Nanobody variants against a phage gp6-like head-tail connector protein

A histidine sits on a loop beside a helical face lined with threonines, serines and acidic side chains. This is the site that a 117-residue nanobody faces on the phage gp6-like head-tail connector protein from Mycobacteriaceae. Every structure and binding verdict here comes from computation, not experiment.

Target sequence: MAAVTATQLGAYLNRTLNTTQADAVITMVTSLAESYTRGVGFTDHIPNSEIAAVVLGASARVISNARGLEFSEQYGPQSVAFHAAFGSWTVAEVFCLNRFRRRSA

Starting nanobody: DVQLVESGGGVVQPGGSLRLSCVASGYTYGILVWGWYRQAPGKEREKVAHIKIVGDTDYADSAKGRFTISRDESKNTVYLQMNSLRPEDTAAYYCRADSLRGGKAYWGQGTLVTVSS

The two are predicted to dock like this:
Amino acid sequence: MAAVTATQLGAYLNRTLNTTQADAVITMVTSLAESYTRGVGFTDHIPNSEIAAVVLGASARVISNARGLEFSEQYGPQSVAFHAAFGSWTVAEVFCLNRFRRRSA
Amino acid sequence: DVQLVESGGGVVQPGGSLRLSCVASGYTYGILVWGWYRQAPGKEREKVAHIKIVGDTDYADSAKGRFTISRDESKNTVYLQMNSLRPEDTAAYYCRADSLRGGKAYWGQGTLVTVSS
Repeated sequence: MAAVTATQLGAYLNRTLNTTQADAVITMVTSLAESYTRGVGFTDHIPNSEIAAVVLGASARVISNARGLEFSEQYGPQSVAFHAAFGSWTVAEVFCLNRFRRRSA
Repeated sequence: DVQLVESGGGVVQPGGSLRLSCVASGYTYGILVWGWYRQAPGKEREKVAHIKIVGDTDYADSAKGRFTISRDESKNTVYLQMNSLRPEDTAAYYCRADSLRGGKAYWGQGTLVTVSS
């Protein structure tokens, strides 16, 4: 299991990214996914491969939706700009994440 | 690459309150969890409270109902509001941050809290 990285996101989007922005977006999306599954599918905050794919795709969506999106020390990763760019989980993302909510195997 | 500096410790009487602060500096764009730990003399370091970047909080049983962790995103600062302090809360309090970047945990140098009459 490995954390989603700015390098993976750049490769996924076939673009050179602002690393600070990419790290902030990935961190927020990873934490949102962990909150959604209540920790199921995570080890020390690192997602399994299935959840990592969701995080990667959702992070790509946030980066792509965010015209001039900036994270600064004053505004932080939970800024209004992030929430506007994220919106909500897509149906496909929820479908995957729901397999990891607190349920019996 | 992350430095954590705690402040706000001191000496208080039982029943008193303190607010601890932890200012993060350096490359903070991978930190997903901040937390407070404490270590009393002769004891192992133990979790007090965690706060995630999305706002979820988690508390040790000994802290529930008395302590509140919070975060000021604009100042890169995490707080621990400690109310109804007891002598057994006497300890060195440490700030910790967990980063996804490199899978690293960072620790502050600690701030001393003494609760005595």

Residues are numbered sequentially along each chain, not by an antibody scheme. All mutations are in the nanobody, and each variant is built on and compared with the baseline, the best design so far.

Variant 1. Q: Tyr27 in CDR1 packs against and hydrogen-bonds to target Asp23, while Arg101 in CDR3 forms a salt bridge with it. After Tyr27→Arg/Arg101→Ser, is the nanobody predicted to attach better? A: No, far less well. No reliable pose emerges. Both existing links to the aspartate change at once, and the new arginine apparently cannot replace them.

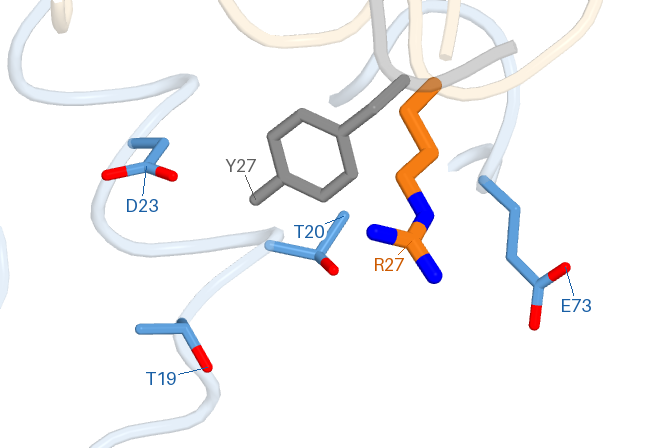
Tyr27→Arg near target Thr19, Thr20 and Asp23, with the old side chain gray, the new one orange and target residues blue. Dashes in these pictures mark polar contacts in a single prediction; the discussion ignores those that don't recur across predictions.

Variant 2. Q: Gly30 in CDR1 grazes target Thr27, and Gly55 in CDR2 has no lasting contact. Does Gly30→Ala/Gly55→Trp compromise predicted binding? A: Yes, it does, and the placement becomes uncertain. Tryptophan may crowd the interface or strain a turn suited to glycine, but the two mutations cannot be separated.

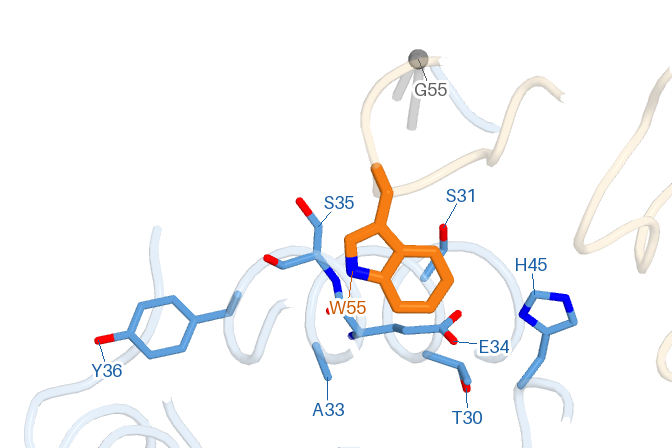
Gly55→Trp overlaid on the baseline pose, near target Ser31, Glu34 and Ser35.

Variant 3. Q: Tyr27 bonds to target Asp23, and Ile53 in CDR2 packs against target Thr27, Met28 and Pro77. What would you expect from Tyr27→Arg/Ile53→Ala? A: Expect weaker binding. The model settles on no clear arrangement. Alanine offers much less nonpolar surface than isoleucine, though losing the tyrosine could also account for the decline.

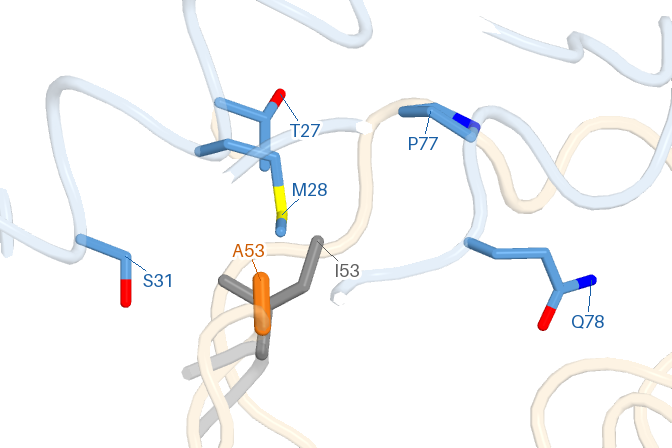
Ile53→Ala near target Thr27, Met28 and Pro77.

Variant 4. Q: Ile31 in CDR1 brushes target Thr27, and Val54 in CDR2 rests on target Ser31 and Leu32. After Ile31→Met/Val54→Arg, is modelled binding more or less avid? A: Far less avid, with no dependable pose. A long, charged side chain plausibly fits badly against the leucine, although the methionine may share the blame.

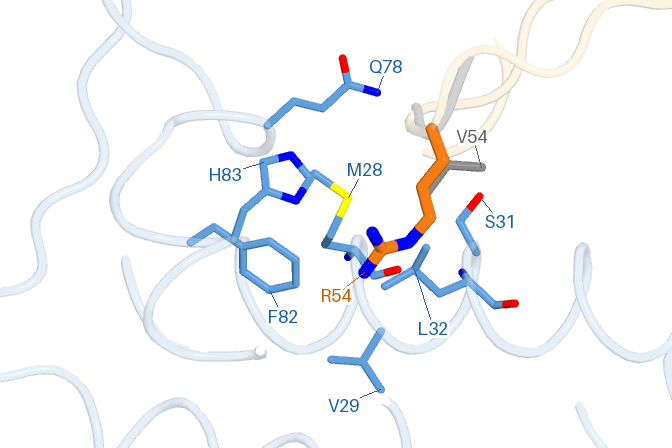
Val54→Arg overlaid on the baseline pose, near target Met28, Ser31 and Leu32.

Variant 5. Q: Tyr27 and Arg101 both make polar contacts with target Asp23. Is the nanobody predicted to attach better after Tyr27→Phe/Arg101→Ile? A: No, much less well, and its position is unresolved. Phenylalanine keeps the ring but lacks the hydroxyl, and isoleucine has no charge. Neither side chain can bond to a carboxylate, which probably leaves the aspartate without a partner.

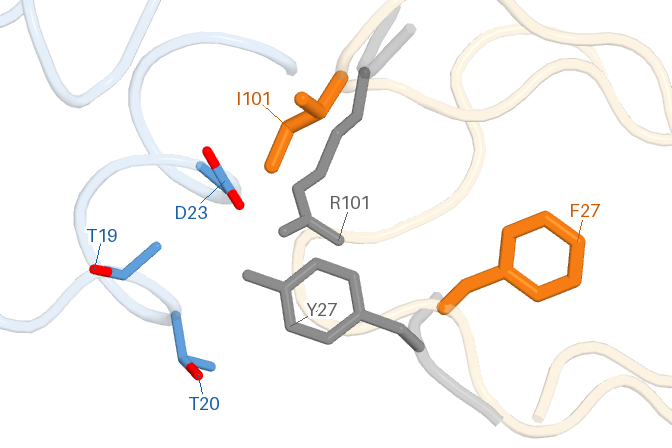
Tyr27→Phe/Arg101→Ile overlaid on the baseline pose, near target Thr19, Thr20 and Asp23.

Variant 6. Q: Leu100 in CDR3 packs against target Thr30 and His45. Does Leu100→Phe compromise predicted binding? A: Yes, severely. This mutation alone leaves the complex without a trustworthy pose. Both side chains are hydrophobic, so shape is the likely issue: a broad, rigid ring may not fit where leucine nestles between helix and loop.

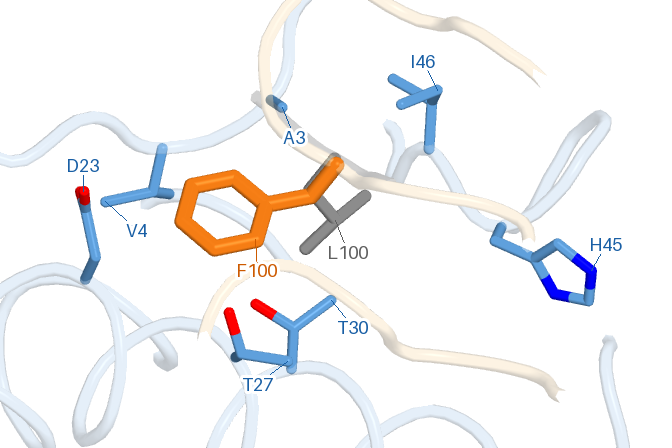
Leu100→Phe overlaid on the baseline pose, near target Thr27, Thr30 and His45.

Variant 7. Q: Gly26 in CDR1 makes no steady contact, and Lys52 in CDR2 only skims target Ser31 and Glu34. What would you expect from Gly26→Phe/Lys52→Arg? A: Expect much weaker binding. No convincing pose is found, and such sparse starting contacts do not explain why. Replacing the glycine could reshape CDR1, or arginine could be too bulky.

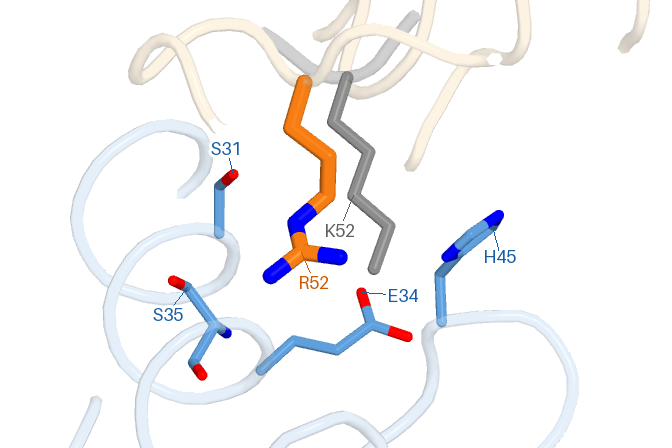
Lys52→Arg near target Ser31, Glu34 and His45.

Variant 8. Q: Leu32 and Val33 in CDR1 both lean on target His45. After Leu32→Val/Val33→Ala, is modelled binding more or less avid? A: More avid, and this becomes the baseline. Val32 packs against target Thr27 and Ser31 as well as His45, while Ala33 only brushes the histidine. Trimming the pair may let CDR1 settle closer to the helix, though neither mutation can be credited alone.

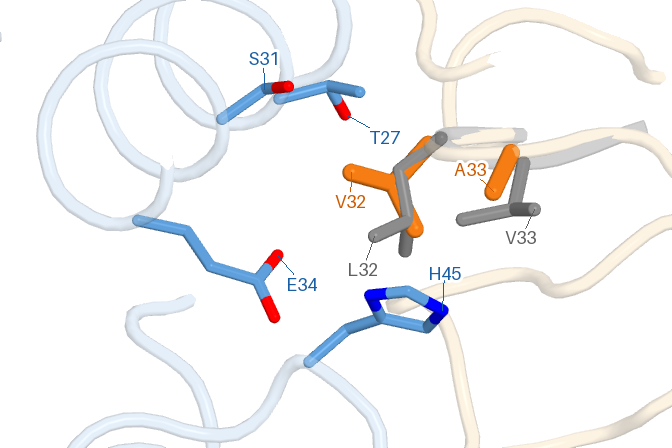
Leu32→Val/Val33→Ala near target Thr27, Ser31 and His45.

Variant 9. Q: Asp56 in CDR2 hydrogen-bonds to target Ser35. Is the nanobody predicted to attach better after Asp56→Gly? A: No, less well. Glycine makes no lasting contact, and the packing shifts. Ile53 gains target Ser31 and Val54 gains target Ser35, but Val32 loses target Thr27 and Ser31, and Ile53 also leaves that threonine. The hydrogen bond seems to help keep both loops in register.

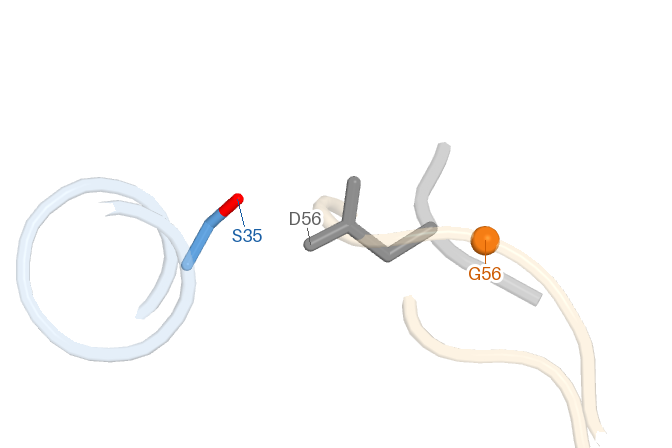
Asp56→Gly beside target Ser35.

Variant 10. Q: Tyr27 now packs against target Thr20 and Asp23, still hydrogen-bonding to the latter. Does Tyr27→Arg alone compromise predicted binding? A: Yes, greatly. Despite its complementary charge, arginine finds no steady partner. Val32 loses target Ser31 and Leu100 loses target Thr27, while Asp98 gains a hydrogen bond to target His45. A rigid ring with a well-placed hydroxyl appears to serve better than a flexible cation.

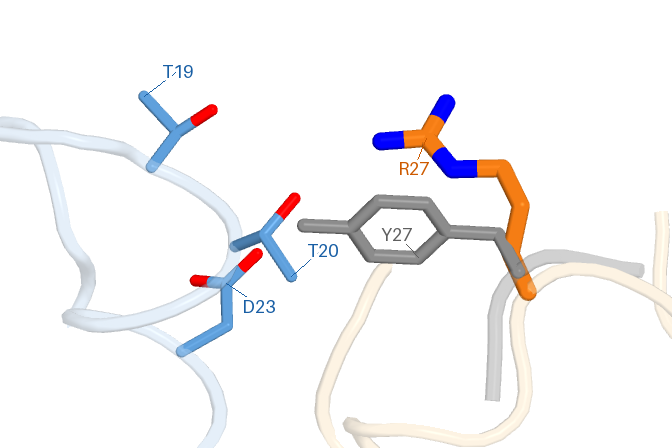
Tyr27→Arg near target Thr19, Thr20 and Asp23.

Variant 11. Q: Tyr29 in CDR1 packs against target Thr20 and Gln78, and its backbone hydrogen-bonds to target Thr27. What would you expect from Tyr29→Arg? A: Expect weaker binding. Arginine keeps the Thr20 contact and backbone bond and adds a salt bridge to target Glu73. However, the Gln78 contact goes, and Tyr27 slips off target Thr20. The ion pair probably repays too little of the lost packing.

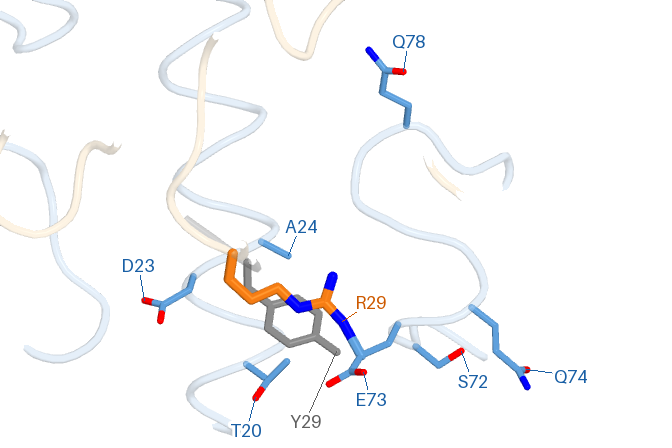
Tyr29→Arg near target Thr20, Glu73 and Gln78.

Variant 12. Q: Val32 touches target Thr27, Ser31 and His45, and Lys52 now forms a salt bridge with target Glu34. After Val32→Leu/Lys52→Arg, is modelled binding more or less avid? A: Less avid. Arginine preserves the bridge, but leucine reaches only the histidine. Ile53 and Leu100 lose target Thr27, and Tyr27 loses target Thr20. The longer leucine may prop the nanobody off the helix, though the arginine could contribute.

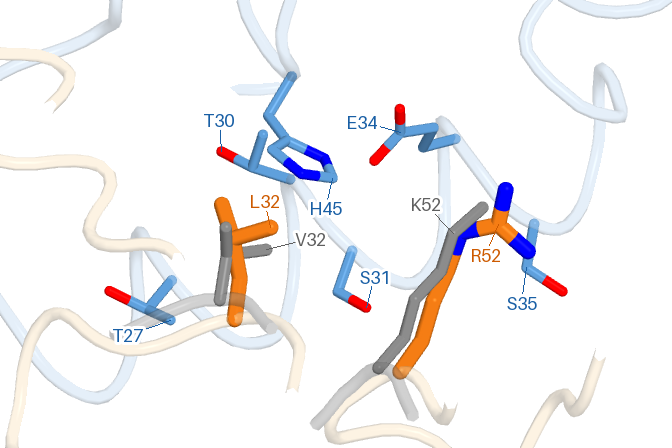
Val32→Leu/Lys52→Arg near target Thr27, Ser31, Glu34 and His45.

Variant 13. Q: Val54 sits against target Met28, Ser31 and Leu32. Is the nanobody predicted to attach better after Val54→Phe? A: No, less well. The ring keeps those neighbours and reaches target Phe82 and His83 too, yet Tyr27 loses target Thr20. Extra bulk here may tilt the nanobody, so a wider local contact need not mean a better overall fit.

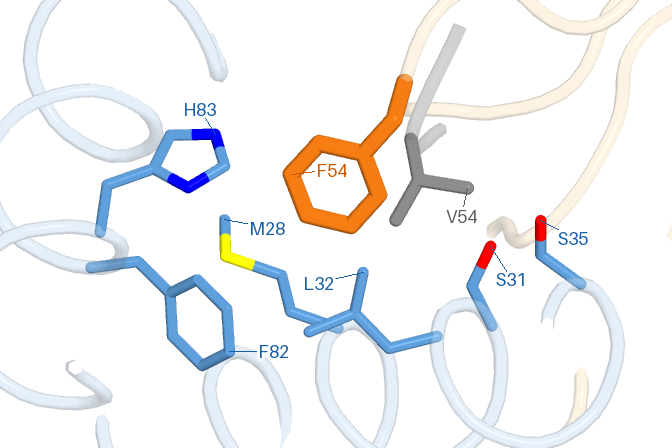
Val54→Phe near target Met28, Leu32, Phe82 and His83.

Variant 14. Q: Asp98 in CDR3 packs against target His45. Does Asp98→Phe compromise predicted binding? A: No, it is an improvement and is carried forward. Phenylalanine spreads across target Asp44, His45 and Ile46. An aromatic face likely suits the histidine and isoleucine, and the mutation also removes a negative charge near the target's aspartate.

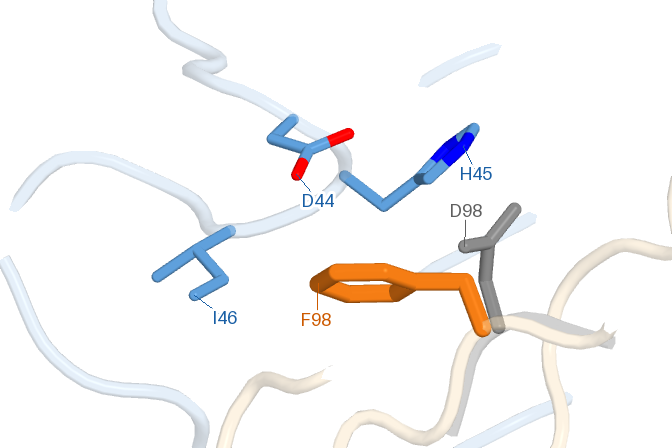
Asp98→Phe near target Asp44, His45 and Ile46.

Variant 15. Q: Gly30 has only glancing contact with target Thr27. What would you expect from Gly30→Ser? A: Expect stronger binding, and the serine joins the baseline. It lightly touches target Asp23 and Thr27, which hardly explains the gain. A small polar side chain may suit these neighbours or steady the loop.

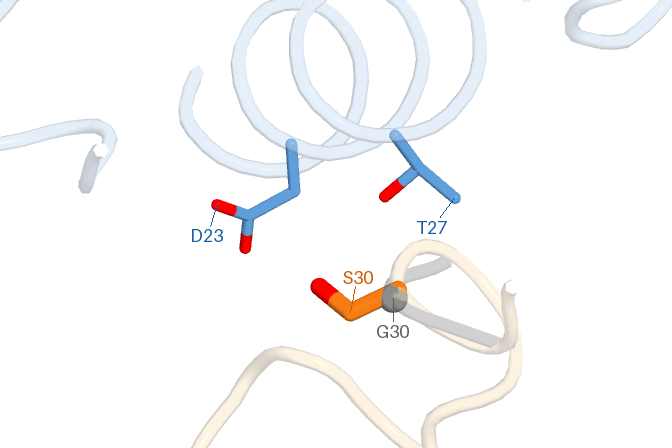
Gly30→Ser near target Asp23 and Thr27.

Variant 16. Q: Ile31 lies at the fringe of the interface, just reaching target Thr27. After Ile31→Val, is modelled binding more or less avid? A: Apparently neither, so the baseline keeps isoleucine. Valine makes the same faint contact, suggesting that the missing methyl group does little at the interface.

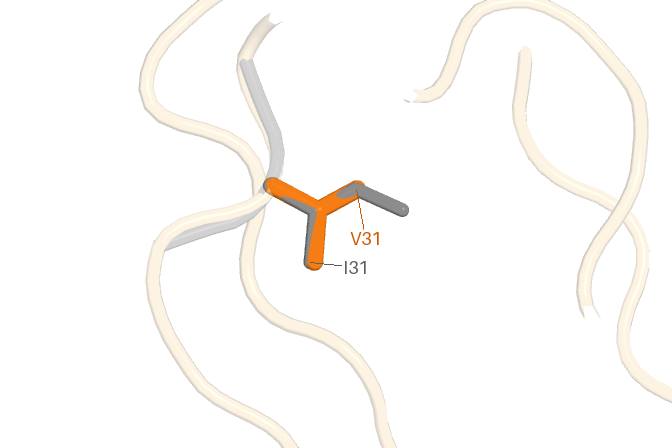
Ile31→Val, with no target residue close enough to be drawn.

Variant 17. Q: Lys52 pairs with target Glu34, and Gly103 in CDR3 grazes target Ile46. Is the nanobody predicted to attach better after Lys52→Tyr/Gly103→Asp? A: No, far less well, and no credible pose remains. Tyrosine cannot form the salt bridge, while aspartate brings charge toward a hydrophobic side chain. Either change could be responsible.

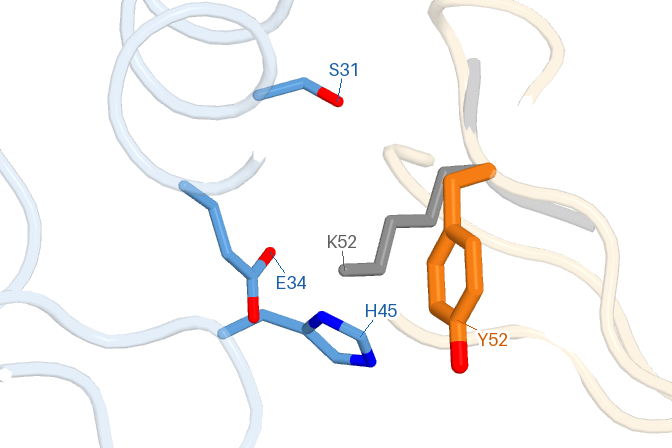
Lys52→Tyr overlaid on the baseline pose, near target Ser31, Glu34 and His45.

Variant 18. Q: Ile53 packs against target Thr27, Met28, Pro77 and Gln78, with a backbone hydrogen bond to the glutamine. Does Ile53→Val compromise predicted binding? A: No, it roughly matches the baseline, which stays unchanged. Valine retains only the Thr27 and Met28 contacts, hinting that packing on the helix matters more here than reaching the target's loop.

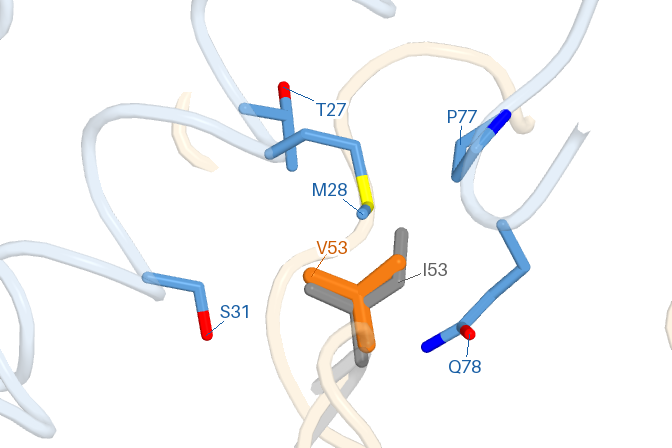
Ile53→Val near target Thr27, Met28, Pro77 and Gln78.

Variant 19. Q: Val32 contacts target Thr27, Ser31 and His45, while Phe98 covers target Asp44, His45 and Ile46. What would you expect from Val32→Ile/Phe98→Asp? A: Expect roughly unchanged binding, so neither mutation is kept. Isoleucine adds target Thr30 to valine's contacts, aspartate touches only the histidine, and Val54 loses target Met28. Since phenylalanine outperforms aspartate in variant 14, Ile32 may be offsetting a loss, but it is not tested alone.

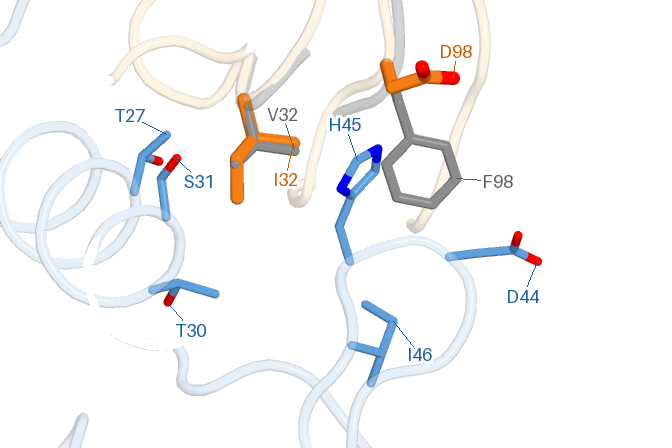
Val32→Ile/Phe98→Asp near target Thr30, Asp44, His45 and Ile46.

The best design is variant 15, carrying Gly30→Ser/Leu32→Val/Val33→Ala/Asp98→Phe. It is predicted to bind far better than the starting nanobody, and its interface is modelled with confidence.

Final nanobody: DVQLVESGGGVVQPGGSLRLSCVASGYTYSIVAWGWYRQAPGKEREKVAHIKIVGDTDYADSAKGRFTISRDESKNTVYLQMNSLRPEDTAAYYCRAFSLRGGKAYWGQGTLVTVSS

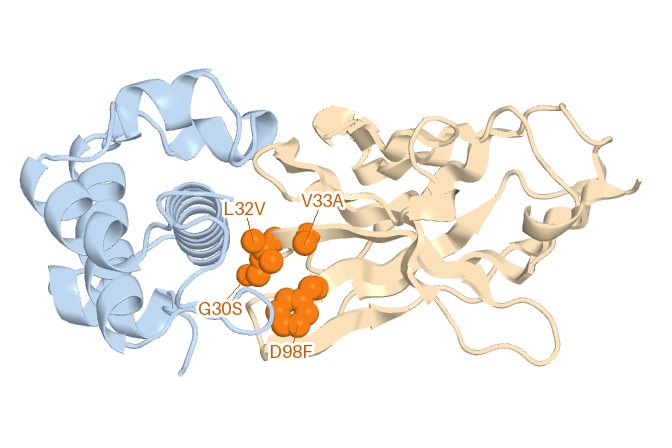
The whole final complex, with the target pale blue, the nanobody pale orange and side chains that differ from the start as orange spheres.

What does this target want? Along its helix, the predictions favor compact, branched hydrophobic side chains: valine or perhaps isoleucine at nanobody position 32, paired with Ala33, isoleucine or valine at 53, and valine at 54. Around target His45, they favor Leu100 wedged toward the helix and an aromatic Phe98 lying along the loop.

Polar contacts flank this packing. The nanobody's Tyr27 bonds to target Asp23, its Lys52 to target Glu34 and its Asp56 to target Ser35. Tyr29 adds packing on target Thr20, and serine is preferred to glycine at nanobody position 30. From the framework, Arg71 bonds to target Gln78 and Glu73 touches target Gly76, although neither is tested by mutation.

The predictions argue against phenylalanine at nanobody positions 54 and 100, glycine at 56, and arginine in place of either Tyr27 or Tyr29, even with acidic partners nearby. They favor a close fit to the helix over added bulk or charge.